The target was an N-acetyltransferase domain-containing protein from Halalkalibacterium halodurans, and the sequence used may represent a single domain. Its site comprised a stretch of β-sheet with neighboring helices and loops, where aromatic side chains lay among charged ones.

Target sequence: MTIVHAEKKDAKEIHSVLHQAFDEYRYATPPTTALREAVSDIEQELTSGTQVLLYKHNDKCVGMVKFVVHDKQLYFFRLSVIPEARNQGIARRLIDHLMTLAKEQKCATVVCKVRADMAQNVAFYDSLGFANTKEEMMERSDGARLNVITMEYKLGGR

Starting 92-residue minibinder: NEEKMTSAEKVIKLARELLEKVKREYPKADVTLSIAREEDIVTITVRYGGRQILRVKVSEDDDDDDIDDYFAAIFLLKLAFKRLFRRLRRRQ

Modelled complex:
Amino acid sequence: MTIVHAEKKDAKEIHSVLHQAFDEYRYATPPTTALREAVSDIEQELTSGTQVLLYKHNDKCVGMVKFVVHDKQLYFFRLSVIPEARNQGIARRLIDHLMTLAKEQKCATVVCKVRADMAQNVAFYDSLGFANTKEEMMERSDGARLNVITMEYKLGGR
Amino acid sequence: NEEKMTSAEKVIKLARELLEKVKREYPKADVTLSIAREEDIVTITVRYGGRQILRVKVSEDDDDDDIDDYFAAIFLLKLAFKRLFRRLRRRQ
Repeated sequence: MTIVHAEKKDAKEIHSVLHQAFDEYRYATPPTTALREAVSDIEQELTSGTQVLLYKHNDKCVGMVKFVVHDKQLYFFRLSVIPEARNQGIARRLIDHLMTLAKEQKCATVVCKVRADMAQNVAFYDSLGFANTKEEMMERSDGARLNVITMEYKLGGR
Repeated sequence: NEEKMTSAEKVIKLARELLEKVKREYPKADVTLSIAREEDIVTITVRYGGRQILRVKVSEDDDDDDIDDYFAAIFLLKLAFKRLFRRLRRRQ
């Protein structure tokens, strides 16, 4: 079991993990952006400031997370574990690795955004020591409103 | 008022504000912003000297996955323009 920092040459593997992890949303309207990304889009992300960790088990990539570091914050997103590898602590291990990277880069916080109505996700990050620091409302084009929570883990020293 | 803007509209607004700041401080800098729409995806591209320094895609409609695209786009825009300002300052 290893966590590796992805490089541009890993874009096909990133694409594969995203498609496996997000396949359950293939009938969403509109389809999720993750399922509509091309390998070339992922290559472009990796050259523009987006970074990716891959979780490998027996040389197979089974989990991933994207992140960006800006202004002493590490913002992570698209934390993904393929269905057959879930409930094995992989997501926690990826986040622990991000916390280590954030400390090495002298970030003040590790940050994510979570829909408030996704109680399991909120509980998961809370269990890891993240705190709800902000709520904001987003409106969709169809008029539906989404309450989004900013969850932060403070790394000490401010 | 901003509560009624789509995620894509908010990202475009930020991109334009950042570009205006660059033009005000460095009026001769060759920095451009392109906005393209295909279906519900808005693509925002920033170029410096003709070279692409950032391209982000944002969906008009948010779902579980699309809120990440919005916030990632905000972070990436700020990062790209911070790097651009650093580069422009060094040329003095």

The binder's second helix lay against the target's sheet, the acidic loop preceding that helix reached toward target Arg115 and Arg140, and the binder's third strand met target Asp41 and Gln44. All structures and binding changes were computed by a prediction model, not measured.

The first variant combined D62G and D68P. Binder loop residue Asp62 had bonded through its backbone to target Arg140, while Asp68, in the second helix, touched target Phe77 and hydrogen-bonded to target Tyr75 and the Arg78 backbone. The variant showed poorer predicted binding, so the starting design remained the current lead. Gly62 kept its bond, but Pro68 lost the link to target Arg78, a plausible cause, although the swaps were not separated.

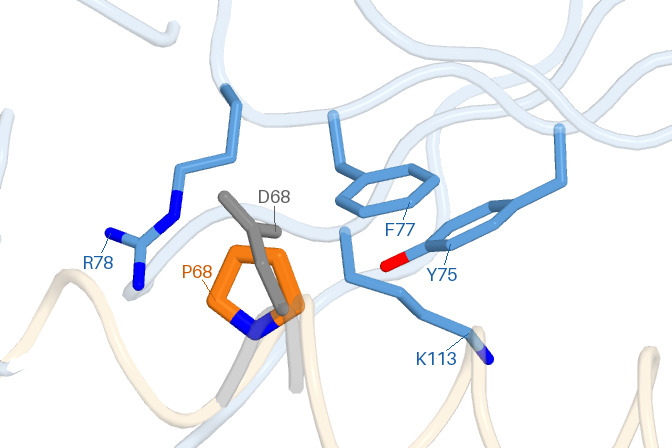
D68P is shown near target Tyr75, Phe77 and Arg78, with the old side chain gray, the new one orange and target residues blue. Throughout, dashed lines are the polar contacts of just the one model drawn; a bond that most other predictions lack is treated as absent in the text.

K57R and D69A altered binder Lys57, a third-strand residue salt-bridged to target Asp41, and helical Asp69, which bonded to target Thr33 and Arg78. The change seemed to do nothing to predicted binding and was not kept. Arg57 preserved the salt bridge. Ala69 only grazed its former partners, but binder Asp66 paired with target Arg78, perhaps compensating.

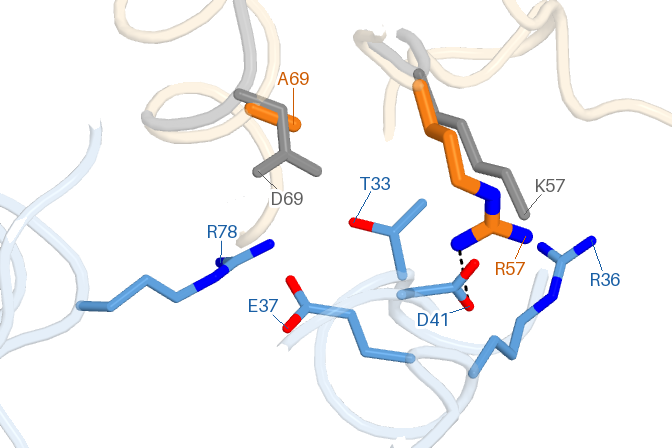
K57R and D69A are shown with target Thr33, Asp41 and Arg78.

R55L, K57I, K78A and L79M came together. Besides the Lys57 salt bridge, these binder positions had supplied a faint contact from Arg55 to target Gln44, and contacts with target His70, firm from Lys78 and faint from Leu79. The set probably impaired binding, according to the model, and was dropped. Leu55 and Met79 settled against target Gln44 and His70, respectively, but Ala78 nearly lost contact and Ile57 could not pair with target Asp41. Removing the lysines may have cost more than the added packing returned.

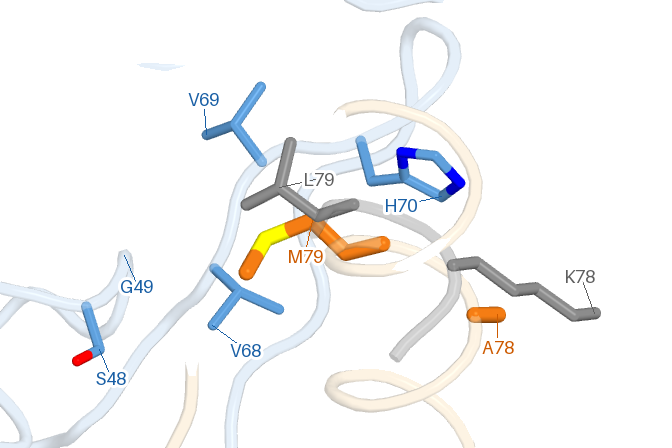
L79M and K78A are shown near target Val68, Val69 and His70.

In the I53V, L79N variant, both replaced binder residues had been marginal: Ile53 brushed target Ser48, and Leu79 brushed target Gly49 and Val68 through His70. Relative to the current lead, the pair strengthened the predicted association, and both swaps were carried forward. Val53 made no lasting contact, whereas Asn79 hydrogen-bonded to target His70 and the Val69 backbone. A short amide probably suited these exposed polar groups, though its contribution was not isolated.

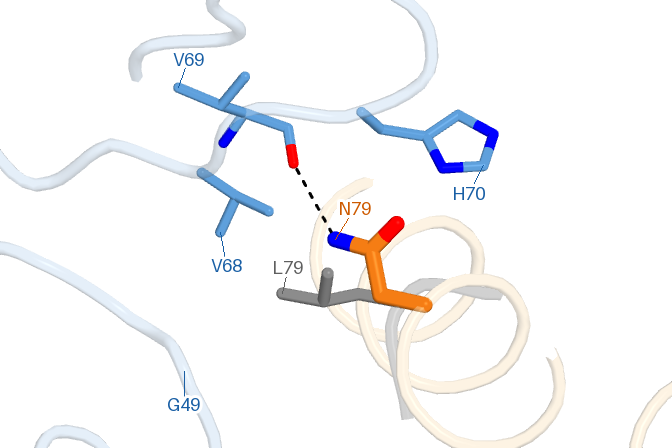
L79N is shown with target Val68, Val69 and His70.

D64L and F71Y replaced binder Asp64, salt-bridged to target Arg115, and Phe71, which sat among target Tyr75, Lys113, Glu136, Met138 and Val148. The model flagged a possible affinity loss, and the lead stood. Leu64 touched target Arg115 without pairing charges. Tyr71 hydrogen-bonded to target Glu136 but left Met138 and Val148, suggesting that the hydroxyl drew the ring away from useful nonpolar surface.

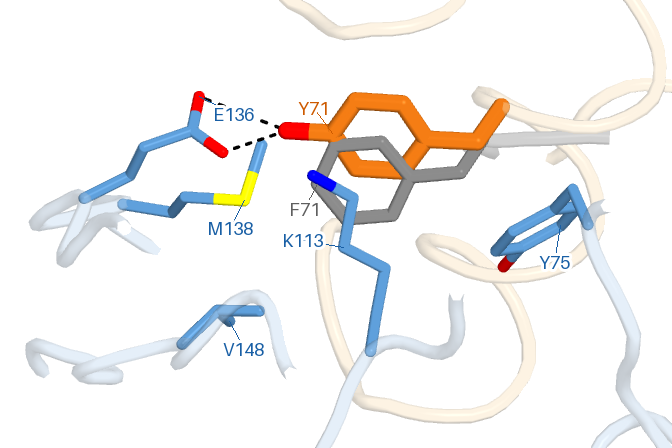
F71Y is shown among target Tyr75, Lys113, Glu136, Met138 and Val148.

D62I and F75Y changed binder Asp62, then touching target Arg140 and Leu146, and binder Phe75, which rested against target His70 and Tyr75. This variant showed better predicted binding and became the current lead. Ile62 kept the backbone bond to target Arg140 and added contact with Met138, while binder Tyr75 kept its ring contacts and hydrogen-bonded to target Gln73. Either could have helped, since isoleucine suits a nonpolar patch and a hydroxyl suits a polar neighbor.

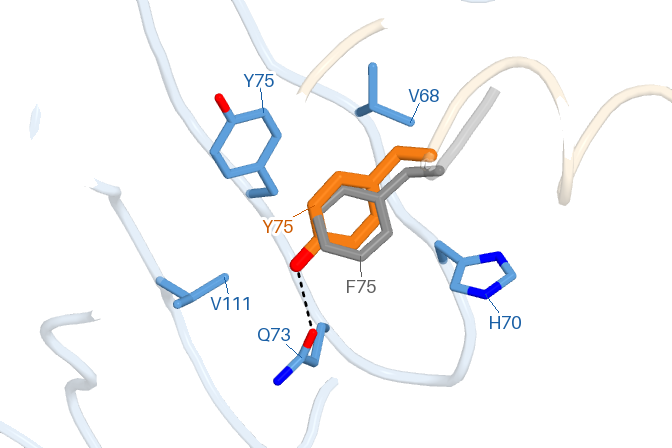
F75Y is shown with target His70, Gln73 and Tyr75.

F71W and A72G altered adjacent residues of the binder's second helix: Phe71, touching target Tyr75, Lys113, Glu136 and Val148, and Ala72, touching target Phe77. The change seemed to hurt predicted binding and was discarded. Trp71 retained only target Lys113 and Glu136, and Gly72 lost Phe77. The pair apparently seated the helix less snugly, though neither swap could be blamed alone.

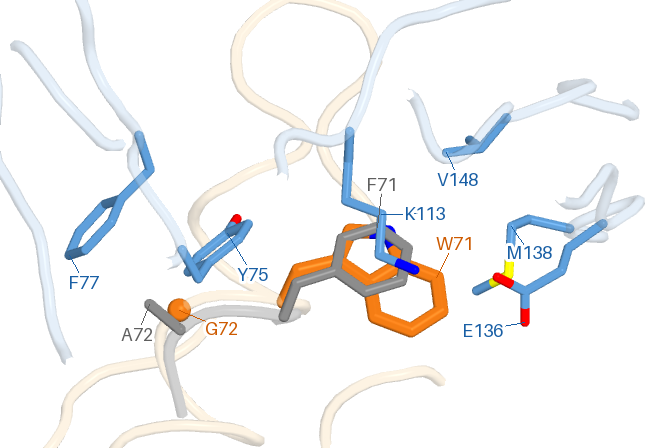
F71W and A72G are shown with target Tyr75, Phe77, Lys113 and Glu136.

A72G was then paired with D64P, at a binder loop position whose backbone bonded to target Arg115. The pair probably made no difference to modelled binding and was not adopted. Pro64 kept that bond and reached target Leu146, while Gly72 traded the Phe77 contact for a backbone bond to target Tyr75. Glycine was thus tolerated here, unless the proline masked its cost.

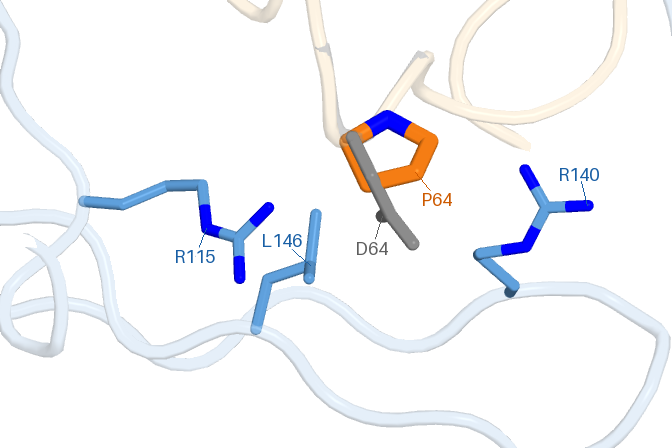
D64P is shown with target Arg115, Arg140 and Leu146.

Q52N and D63H changed binder Gln52, hydrogen-bonded to target Gln44, and loop residue Asp63, which touched target Thr32 and bonded to Thr33. Relative to the current lead, they did not alter the predicted association, and neither was kept. Asn52 preserved its bond, and His63 shifted toward target Pro30, bonding to its backbone. One set of polar contacts appeared to replace another.

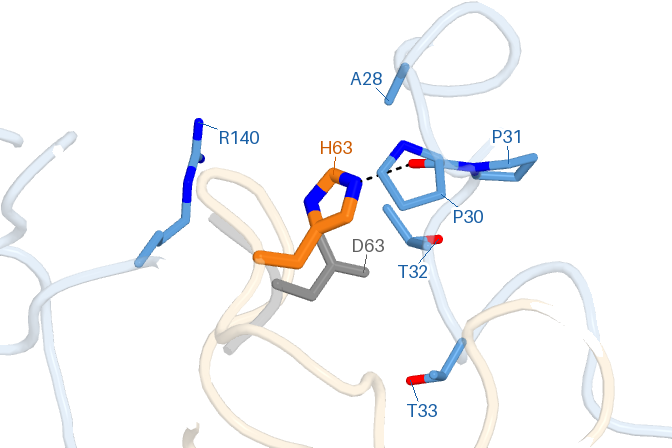
D63H is shown near target Pro30, Thr32 and Thr33.

Another variant combined D64P, D66A, F71W and A73V. Binder Asp64 and Phe71 had the contacts described above, loop residue Asp66 engaged target Phe22, Thr33, Ala34 and Arg78, and helical Ala73 had no steady partner. The prediction flagged a possible affinity gain, and all four swaps entered the current lead. Pro64 touched target Pro30 and Leu146, and Trp71 spanned target Tyr75, Lys113, Glu136, Met138 and Val148. Ala66 largely withdrew, binder Asp69 took over the salt bridge to target Arg78, and Val73 made no contact. A stiffer loop and broader ring may have fitted better together. Both had appeared without benefit alongside A72G, so context probably mattered.

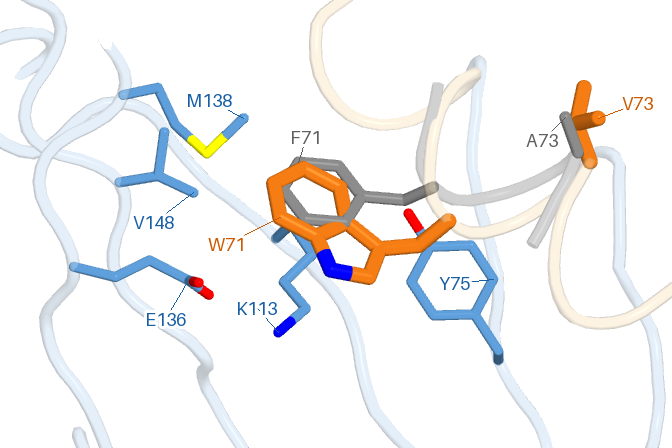
F71W and A73V are shown near target Tyr75, Lys113, Glu136, Met138 and Val148.

E39D and I67V shortened binder loop residue Glu39, salt-bridged to target Arg36, and helical Ile67, which touched target Lys113 through Arg115 and Val148. The variant showed unchanged predicted binding, leaving the lead in place. Asp39 lost the salt bridge, and Val67 retained only target Arg115 and Val148. The lost contacts apparently carried little weight.

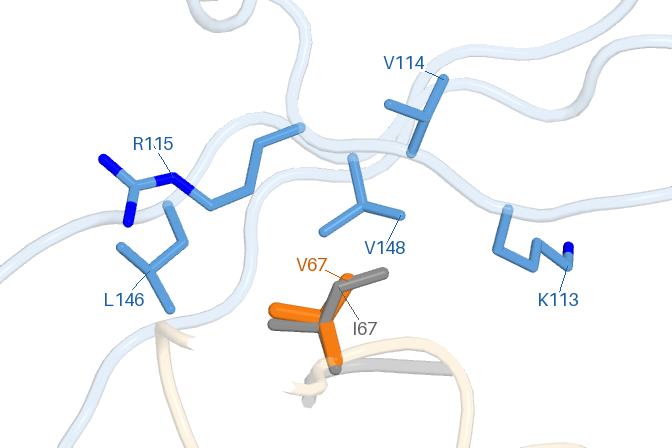
I67V is shown with target Lys113, Val114, Arg115 and Val148.

I62M, A66P, A72E and K78H were made together. Binder Ile62 had touched target Met138 and Arg140, Ala66 had grazed target Arg78, Ala72 lay against target Tyr75 and Phe77, and Lys78 against target His70. The change seemed to hurt predicted binding severely and was dropped. Met62 and His78 kept those partners, while Pro66 had none. Glu72 bonded to target Thr50 but approached Glu45, making charge repulsion in a tight space a likely contributor.

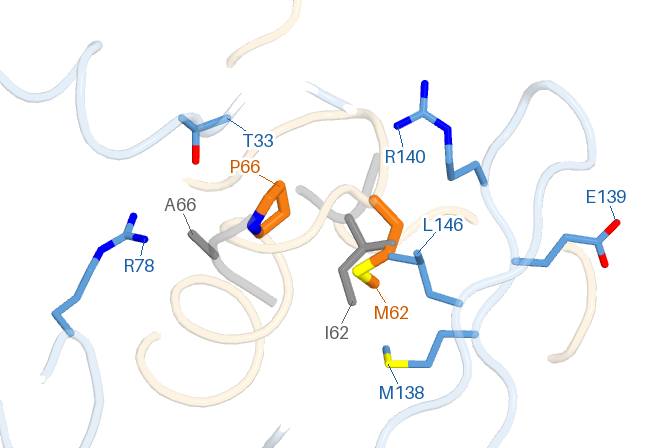
I62M and A66P are shown near target Arg78, Met138, Arg140 and Leu146.

R55H, D63R, D69N and Y75H followed. Binder Arg55 had contacted target Gln44 and Ser48, Asp63 bonded to target Thr32 and Thr33, Asp69 paired with target Arg78, and binder Tyr75 touched target His70 and Tyr75. The set probably impaired binding greatly in the model and was not kept. Both histidines retained their predecessors' partners, but Asn69 lost the salt bridge, Arg63 swung toward target Phe22 and Tyr25, and binder Pro64 lost its bond to target Arg115. Because D69A and D63H had been tolerated earlier, loop displacement by the long, positive arginine was a reasonable suspect.

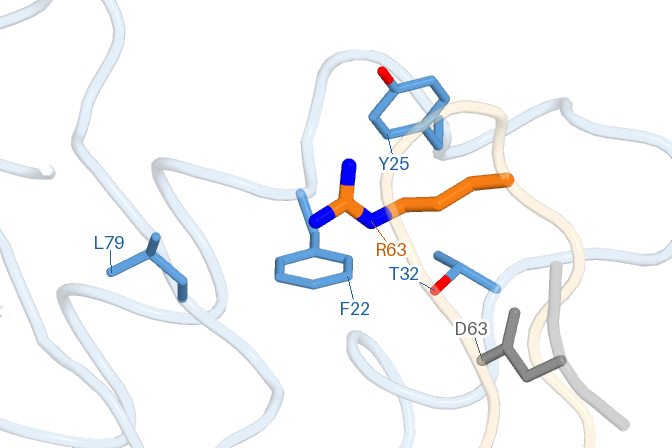
D63R is shown near target Phe22, Tyr25 and Thr32, with the old binder overlaid on the new pose.

L54F and D61P replaced binder Leu54, a strand residue against target Ser48, and loop residue Asp61, which touched target Arg140 and hydrogen-bonded to Ser141. Relative to the current lead, they sharply weakened the predicted association and were discarded. Phe54 still met target Ser48, but Pro61 merely brushed Ser141, and bonds to target Gln44 and Arg115 disappeared. Proline probably removed a loop anchor, although the bulkier Phe54 may also have shifted the binder.

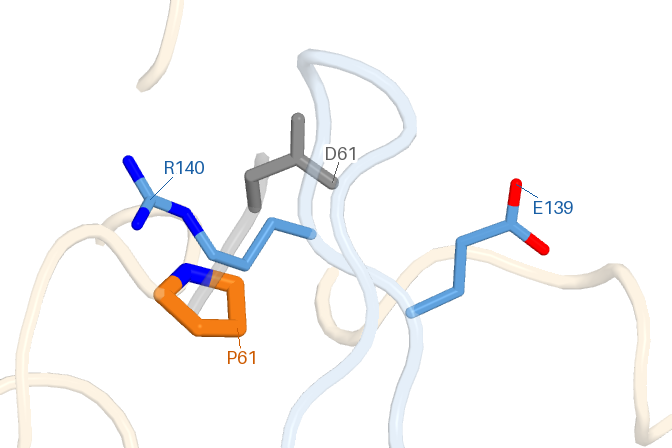
D61P is shown near target Glu139 and Arg140, with the old binder overlaid on the new pose.

R55H returned with D69E, changing the binder residues that met target Gln44 and Ser48, and target Arg78, respectively. The model indicated little or no effect on affinity, and the lead stood. His55 reproduced the arginine's contacts, arguing against it as the cause of the earlier large loss. Glu69 kept the salt bridge but neared target Glu37 and Glu45, so its extra reach apparently offered no advantage.

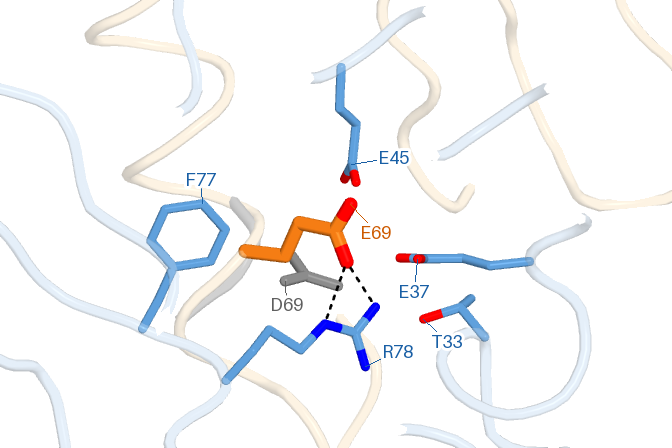
D69E is shown with target Glu37, Glu45 and Arg78.

T45V and L77I altered binder residues in the second strand and second helix, neither in steady contact with the target. The variant showed unchanged predicted binding and was not adopted. The new side chains also stayed clear of the interface, which probably explained the result.

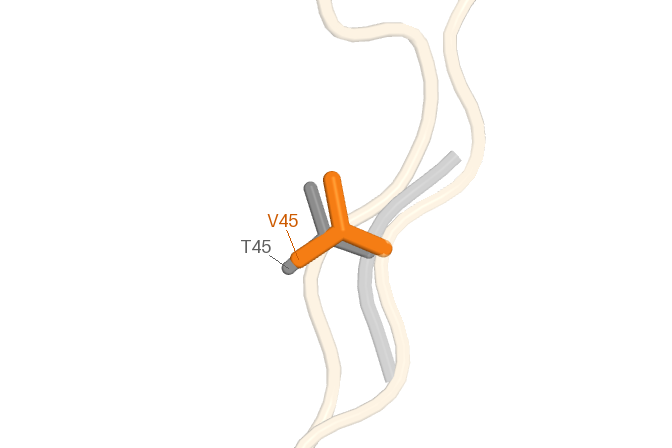
T45V is shown, with no target residue close enough to draw.

S7N and F85K changed binder residues in the first and second helices, both without a stable target partner. The change seemed to do nothing to predicted binding, and the lead was retained. Asn7 only skimmed target Met138 and Lys85 made no contact, so both were probably too peripheral to matter.

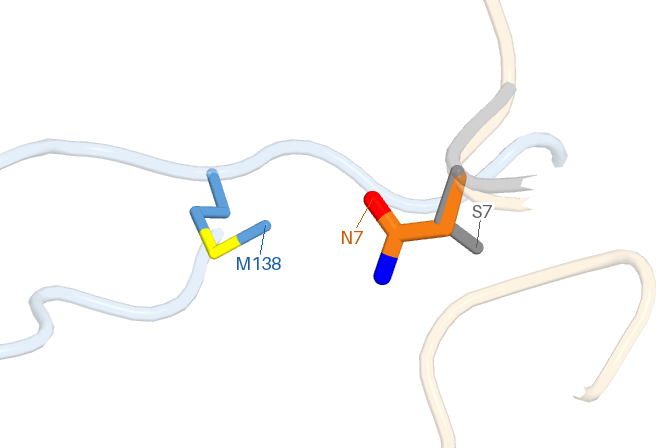
S7N is shown near target Met138.

The best design overall carried I53V, D62I, D64P, D66A, F71W, A73V, F75Y and L79N. Its predicted binding was far better than that of the starting design, and its interface was modelled with confidence.

Final sequence: NEEKMTSAEKVIKLARELLEKVKREYPKADVTLSIAREEDIVTITVRYGGRQVLRVKVSEDIDPDAIDDYWAVIYLLKNAFKRLFRRLRRRQ

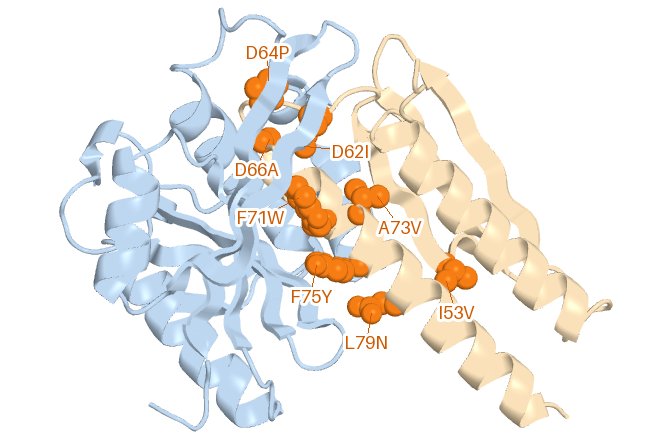
The final complex is shown with the target pale blue, the binder pale orange and side chains differing from the start as orange spheres.

Taken together, the predictions favored a binder helix fitted closely to the target's sheet. Binder position 71 suited a large aromatic ring reaching target Met138 and Val148, position 72 a small uncharged residue beside target Phe77, and position 75 an aromatic residue against target His70 and Tyr75. Polar support came from binder Asn79 at target Val69 and His70, binder Asp68 at the target Arg78 backbone, and a positive residue at binder position 57 opposite target Asp41. In the binder loop, the predictions favored Asp61 bonded to target Ser141, with nonpolar Ile62 and Pro64 against target Met138 and Leu146.

Variants with proline at binder position 61 or 68, arginine at 63, tyrosine at 71, glutamate at 72, or nonpolar replacements of Lys57 and Lys78 were predicted to bind less well, making these the swaps to avoid. Because every variant carried several swaps, these preferences remained inferences from combinations.